Scientist: The target is a DUF1257 domain-containing protein from Thermoproteota: MVMSHWTVAKVQIKNPNMDLLKKALQIIAKELNVNKVVENYVVHGYRHSQQCQLAIPIRLKYGNGYGVHIDKHGNVNVVVDDHGAPLSSQQFANKLVQYYTALAIMQLAPQLGFQVSQVNELEKGIMIDLVR

The starting binder is this nanobody, numbered sequentially along its chain: EVQLQASGGGLVQAGGSLRLSCAASRSISSANSLGWYRQAPGKQRELVASIDILDRTNYPDSVKGRFAISRDNAENTVYLQMNSLKPEDTAVYYCNTRYFSGREFWGQGTQVTVSS

Predicted structure:
Amino acid sequence: MVMSHWTVAKVQIKNPNMDLLKKALQIIAKELNVNKVVENYVVHGYRHSQQCQLAIPIRLKYGNGYGVHIDKHGNVNVVVDDHGAPLSSQQFANKLVQYYTALAIMQLAPQLGFQVSQVNELEKGIMIDLVR
Amino acid sequence: EVQLQASGGGLVQAGGSLRLSCAASRSISSANSLGWYRQAPGKQRELVASIDILDRTNYPDSVKGRFAISRDNAENTVYLQMNSLKPEDTAVYYCNTRYFSGREFWGQGTQVTVSS
């Protein structure tokens, strides 16, 4: 019996800054013990495929990695066959939102007159300490 | 699990320059912060330069304009360029990496001695 699980998980980011999105993926890749993020990658599942602008290549039971697809409206989705995967598509999407948002805040803080003094991943999210 | 090897210290006359290097055993591209600290005898360890994942730098006033931190992600190496050195810069210099996981790694120090 084939127990593949092709999934698409929505990422709550619209029209992302692609440099920040790639950096967020690099953090996730490190957590998965993968040393690279690739561009323009076709993600496969058992009987599905999707061209993705960014991906983390990793050997999965039925798939070849986690893809990030941005559609013509700027919507961001995680695409993966996540059967037996270290992260579900939803867990991956949640991490991507958390890291992307943290990086966006780090980028914007100086423009608002703040300095970032500390950034730490906590059990429920990422804490960013700002000082004036 | 990240080993850091600092080098490039030595004896230099006041007004001189040194370049410190810190080679990491693993990728630094995903580190949220890379830094150089120093500790002189009888003093607390203090930050002298940091660079974050967005390549934003920070320096205390005591070294601003004289020191510059940089990194080479391809070589997994962090640098500290030290110019216009003063005797008060004499210290053991340590490199440090911090990751989003909260893991932090420190190198062994390299001695910098600035003679008057």

Colleague: All structures and binding changes here are computed predictions, not measurements.

Scientist: In the binder's CDR2 loop, Leu54 rests against target Lys23, Met106 and Gln107. Does Leu54 to Trp make a better binder?

Colleague: No, it is predicted to make a far worse one, with no reliable bound arrangement. The bulky indole probably cannot fit where leucine meets these helical residues.

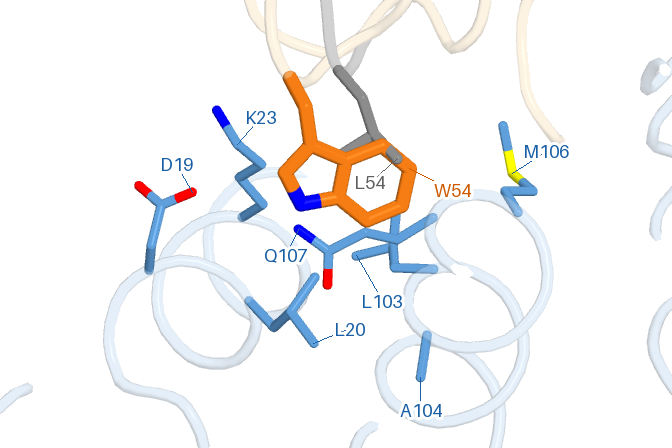
Leu54 to Trp is shown near target Lys23, Met106 and Gln107, with the old side chain gray, the new one orange and target residues blue. Here and below, any dashes link polar atoms that lie close in one sampled model; the text follows the consensus of the predictions, so the two can differ.

Scientist: Binder Ile53 touches target Ile27, and its backbone hydrogen-bonds to target Lys23. Would you expect Ile53 to Asp to loosen the hold?

Colleague: Yes, the predicted hold loosens greatly, and the binder's placement becomes uncertain. Burying a carboxylate against a hydrophobic surface is likely costly.

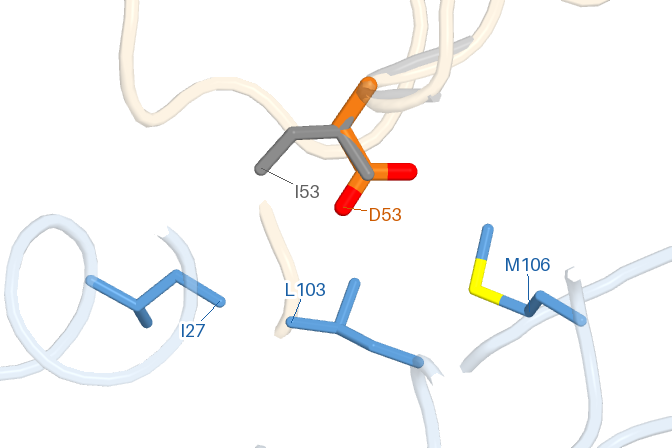
Ile53 to Asp is overlaid on the parent's pose beside target Ile27, Leu103 and Met106.

Scientist: At those same contacts, do Ile53 to Leu and Leu54 to Ala together leave affinity intact?

Colleague: No, computed affinity drops sharply, and no convincing complex emerges. Leucine branches differently from isoleucine, and alanine offers less packing surface, so either mutation could be responsible.

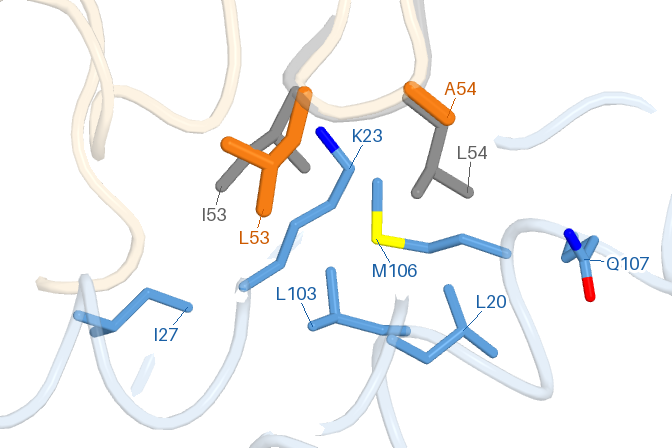
Ile53 to Leu and Leu54 to Ala are overlaid on the parent's pose near target Lys23, Ile27, Met106 and Gln107.

Scientist: Binder Ser30 lies against target Lys30, and binder Asp52 against target Met106. How would you characterise Ser30 to Phe with Asp52 to Asn?

Colleague: Predicted binding is about unchanged, so neither is kept. The phenylalanine spans target Gln26, Ile27 and Lys30, and the asparagine still meets Met106, but binder Ile53 loses its backbone hydrogen bond. The gain and loss may cancel.

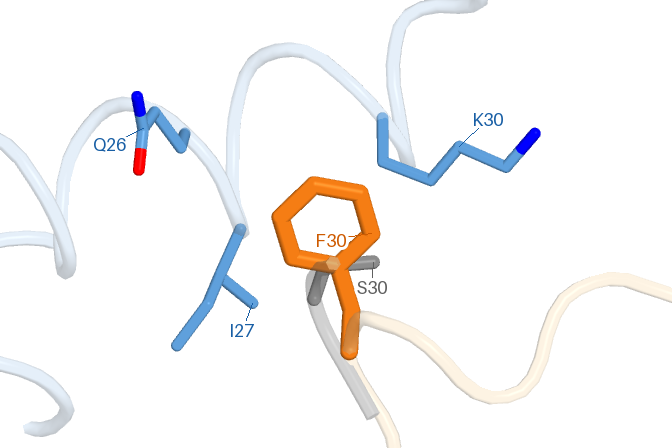
Ser30 to Phe is shown with target Gln26, Ile27 and Lys30.

Scientist: In CDR3, binder Arg98 hydrogen-bonds to target Asn120. True or false: Arg98 to His would favor binding.

Colleague: False; modelled binding is essentially unaffected, and arginine stays. Histidine also hydrogen-bonds to Asn120, suggesting that this contact does not need arginine's length.

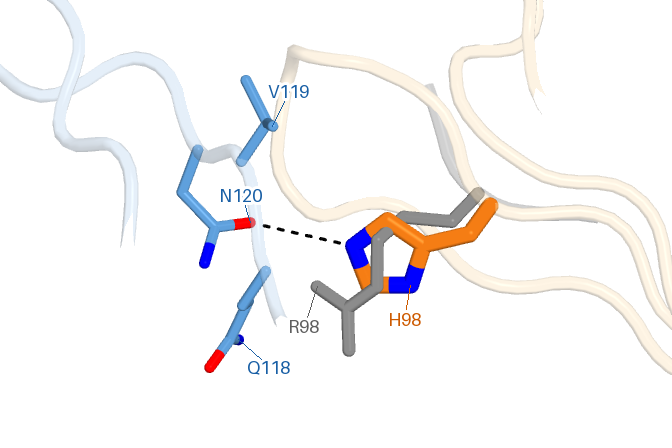
Arg98 to His is shown with target Gln118, Val119 and Asn120.

Scientist: Binder Arg56 leans on target Gln107 and hydrogen-bonds to its backbone. What is the expected outcome of Arg56 to Gly, combined with Ile53 to Phe at the contact with target Ile27?

Colleague: Binding is likely much impaired relative to the parent sequence. The candidate has no dependable placement. Glycine removes a side chain while phenylalanine adds bulk, and this pair cannot separate those effects.

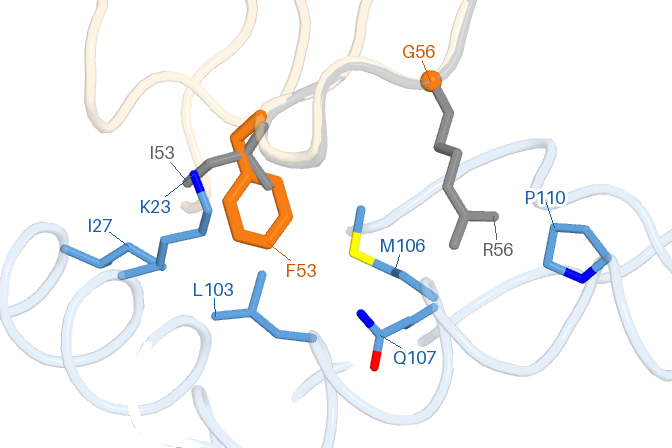
Ile53 to Phe and Arg56 to Gly are overlaid on the parent's pose near target Ile27, Gln107 and Pro110.

Scientist: At the same positions, does Ile53 to Phe with Arg56 to Val make a better binder?

Colleague: No, again a far worse one in the prediction, without a clear binding mode. Valine in place of glycine offers no rescue, so the shared phenylalanine or the missing arginine may be the cause.

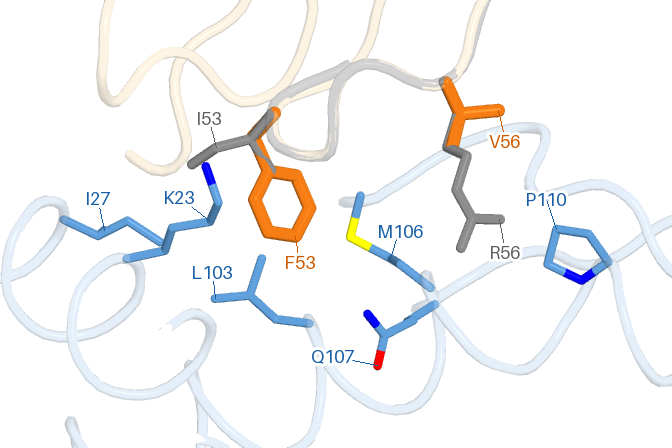
Ile53 to Phe and Arg56 to Val are overlaid on the parent's pose near target Ile27, Gln107 and Pro110.

Scientist: Would you expect Ile53 to Phe alone, beside target Ile27, to loosen the hold?

Colleague: Yes, the modelled hold is much looser and the complex uncertain. This mutation suffices to do the damage, leaving the importance of binder Arg56 unresolved. Taken with the aspartate result, it suggests a site suited to a hydrophobic side chain of limited size.

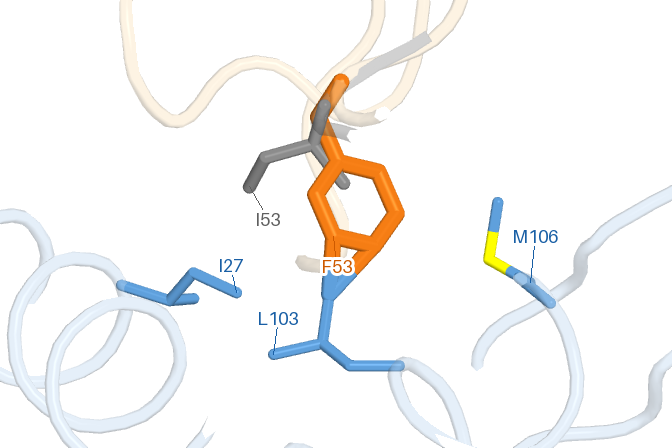
Ile53 to Phe is shown with target Ile27, Leu103 and Met106.

Scientist: Binder Ser30 meets target Lys30, while binder Leu54 meets target Lys23, Met106 and Gln107. Does Ser30 to Gly with Leu54 to Tyr leave affinity intact?

Colleague: No, predicted affinity falls steeply, and no trustworthy arrangement remains. Tyrosine may crowd the helices, as suspected for tryptophan, though glycine could also make CDR1 too flexible.

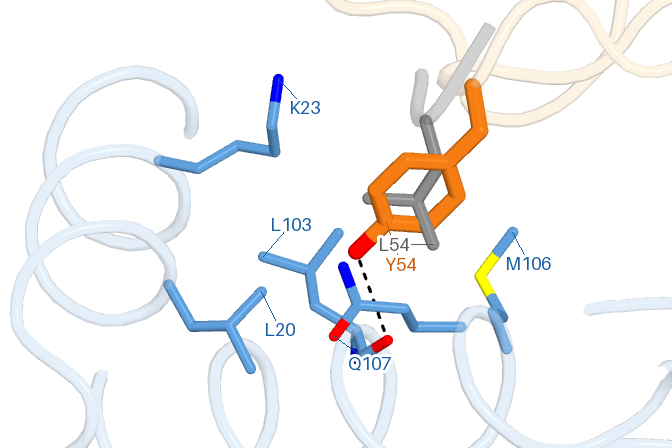
Leu54 to Tyr is shown with target Lys23, Met106 and Gln107.

Scientist: Binder Phe100 nestles against target Ile27, Tyr99 and Val119, with a backbone-to-backbone hydrogen bond to Glu121. Characterise Phe100 to Ile together with Arg98 to Tyr, at the contact with target Asn120.

Colleague: Predicted binding is severely impaired, with no well-defined complex. Losing an aromatic ring that bridges helices and a strand is a plausible cause. However, tolerating histidine at binder position 98 does not mean tolerating tyrosine.

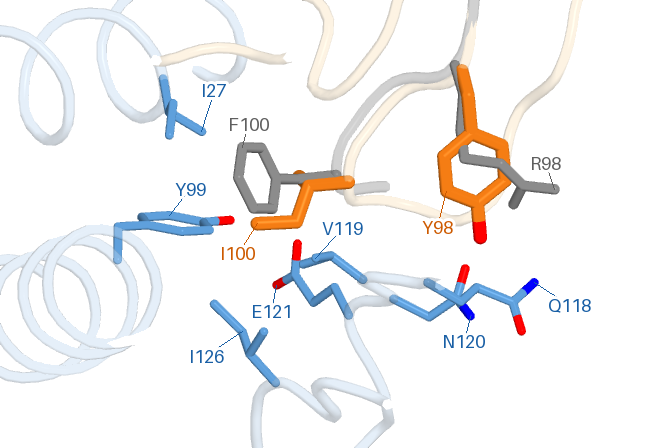
Arg98 to Tyr and Phe100 to Ile are overlaid on the parent's pose near target Ile27, Tyr99, Val119 and Asn120.

Scientist: Binder Ser101 only grazes target Glu121. True or false: Ser101 to Leu would favor binding.

Colleague: False; it is predicted to disfavor binding, though less drastically, and the placement is unreliable. That faint contact does not explain the loss. The parent sequence is still the starting one.

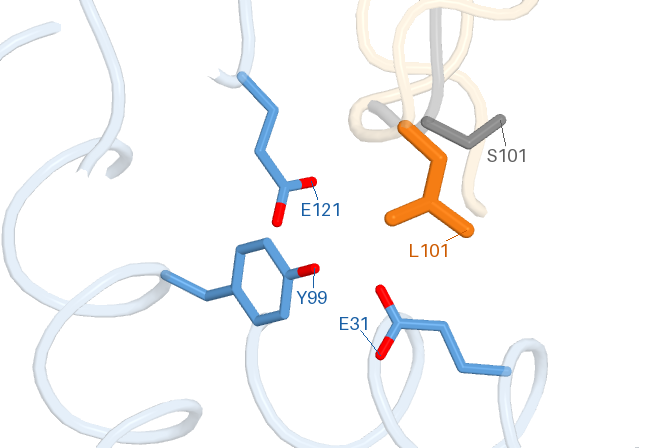
Ser101 to Leu is shown with target Glu31, Tyr99 and Glu121.

Scientist: In CDR1, binder Asn32 hydrogen-bonds to the backbone of target Val119. What outcome is expected for Asn32 to Leu?

Colleague: Predicted binding is greatly improved, and this candidate becomes the parent sequence. Leucine gives up the hydrogen bond and settles against target Met106 and Val119. Covering these nonpolar side chains probably pays more than a hydrogen bond that competes with water.

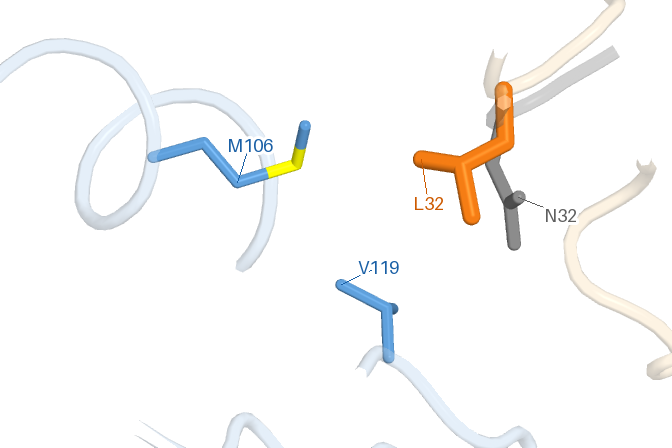
Asn32 to Leu is shown with target Met106 and Val119.

Scientist: In this parent sequence, binder Ser29 just brushes target Gln26, and binder Ser30 touches target Ile27 and Lys30. Do Ser29 to Ala and Ser30 to Ala make a better binder?

Colleague: Yes, they are predicted to, and both carry forward. Binder Ala29 now sits against target Gln26, Ala30 retains the serine's partners, and binder Asp55 gains a salt bridge to target Lys23. Small nonpolar side chains may seat the binder better on this helix, but neither mutation can be credited alone.

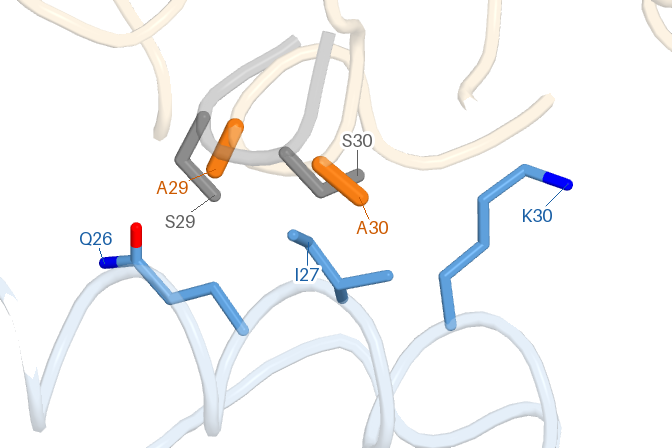
Ser29 to Ala and Ser30 to Ala are shown with target Gln26, Ile27 and Lys30.

Scientist: Binder Asn58 makes no consistent contact with the target. Would you expect Asn58 to Lys to loosen the hold?

Colleague: No, the computed hold is about the same, and asparagine stays. Lysine finds no lasting partner either, probably because this position lies outside the interface.

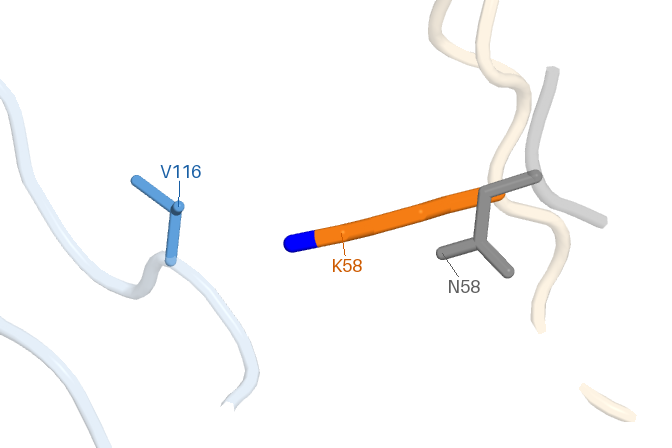
Asn58 to Lys is shown with target Val116.

Scientist: In CDR1, binder Arg26 hydrogen-bonds to target Asn33. Does Arg26 to Ile leave affinity intact?

Colleague: Predicted affinity actually increases, so the mutation is kept. Isoleucine trades that bond for contact with target Lys30. It may benefit from packing along lysine's hydrocarbon stem, from removing a positive charge near that lysine, or both.

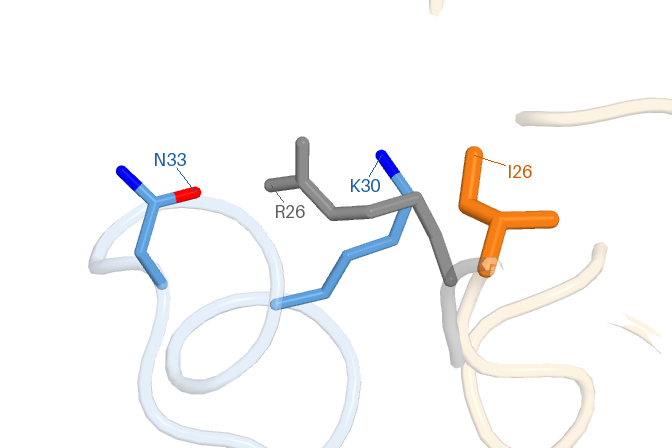
Arg26 to Ile is shown with target Lys30 and Asn33.

Scientist: Which candidate is best overall?

Colleague: The one combining Arg26 to Ile, Ser29 to Ala, Ser30 to Ala and Asn32 to Leu, all in CDR1. It has a confidently modelled interface and is predicted to bind far better than the start: EVQLQASGGGLVQAGGSLRLSCAASISIAAALSLGWYRQAPGKQRELVASIDILDRTNYPDSVKGRFAISRDNAENTVYLQMNSLKPEDTAVYYCNTRYFSGREFWGQGTQVTVSS

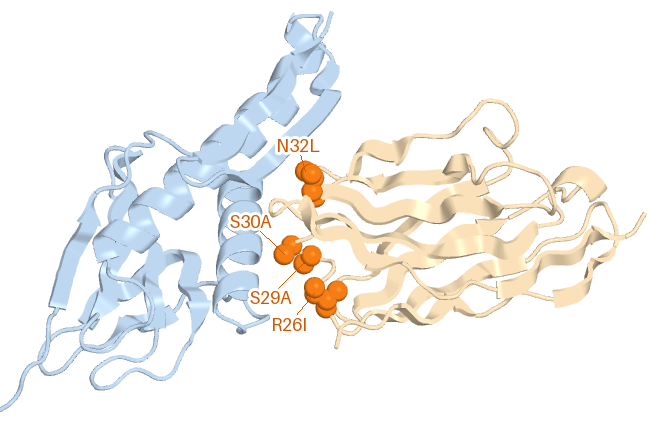
The whole final complex shows the target in pale blue and the binder in pale orange, with side chains that differ from the start as orange spheres.

Scientist: What does this target want from a binder?

Colleague: The predictions favor nonpolar side chains in the binder's CDR1, above all Leu32 against target Met106 and Val119. They also favor Ile26 against target Lys30, and paired alanines at binder positions 29 and 30.

In CDR2, they favor keeping the aliphatic Ile53 against target Ile27 and Leu103, and Leu54 against target Met106 and Gln107. Polar links surround this packing in the final model: binder Asp55 and the Ile53 backbone engage target Lys23, while binder Arg56 bonds to the backbone of target Met106. In CDR3, aromatic Phe100 appears worth keeping against target Ile27, Tyr99 and Val119, although no candidate changes it alone.

The predictions argue against aspartate or phenylalanine at binder position 53, tryptophan at 54 and leucine at 101. Tyrosine and alanine at 54 are suspect too, on evidence from paired mutations only. Overall, they favor added hydrophobic contact through CDR1 while preserving the existing fit of CDR2 and CDR3.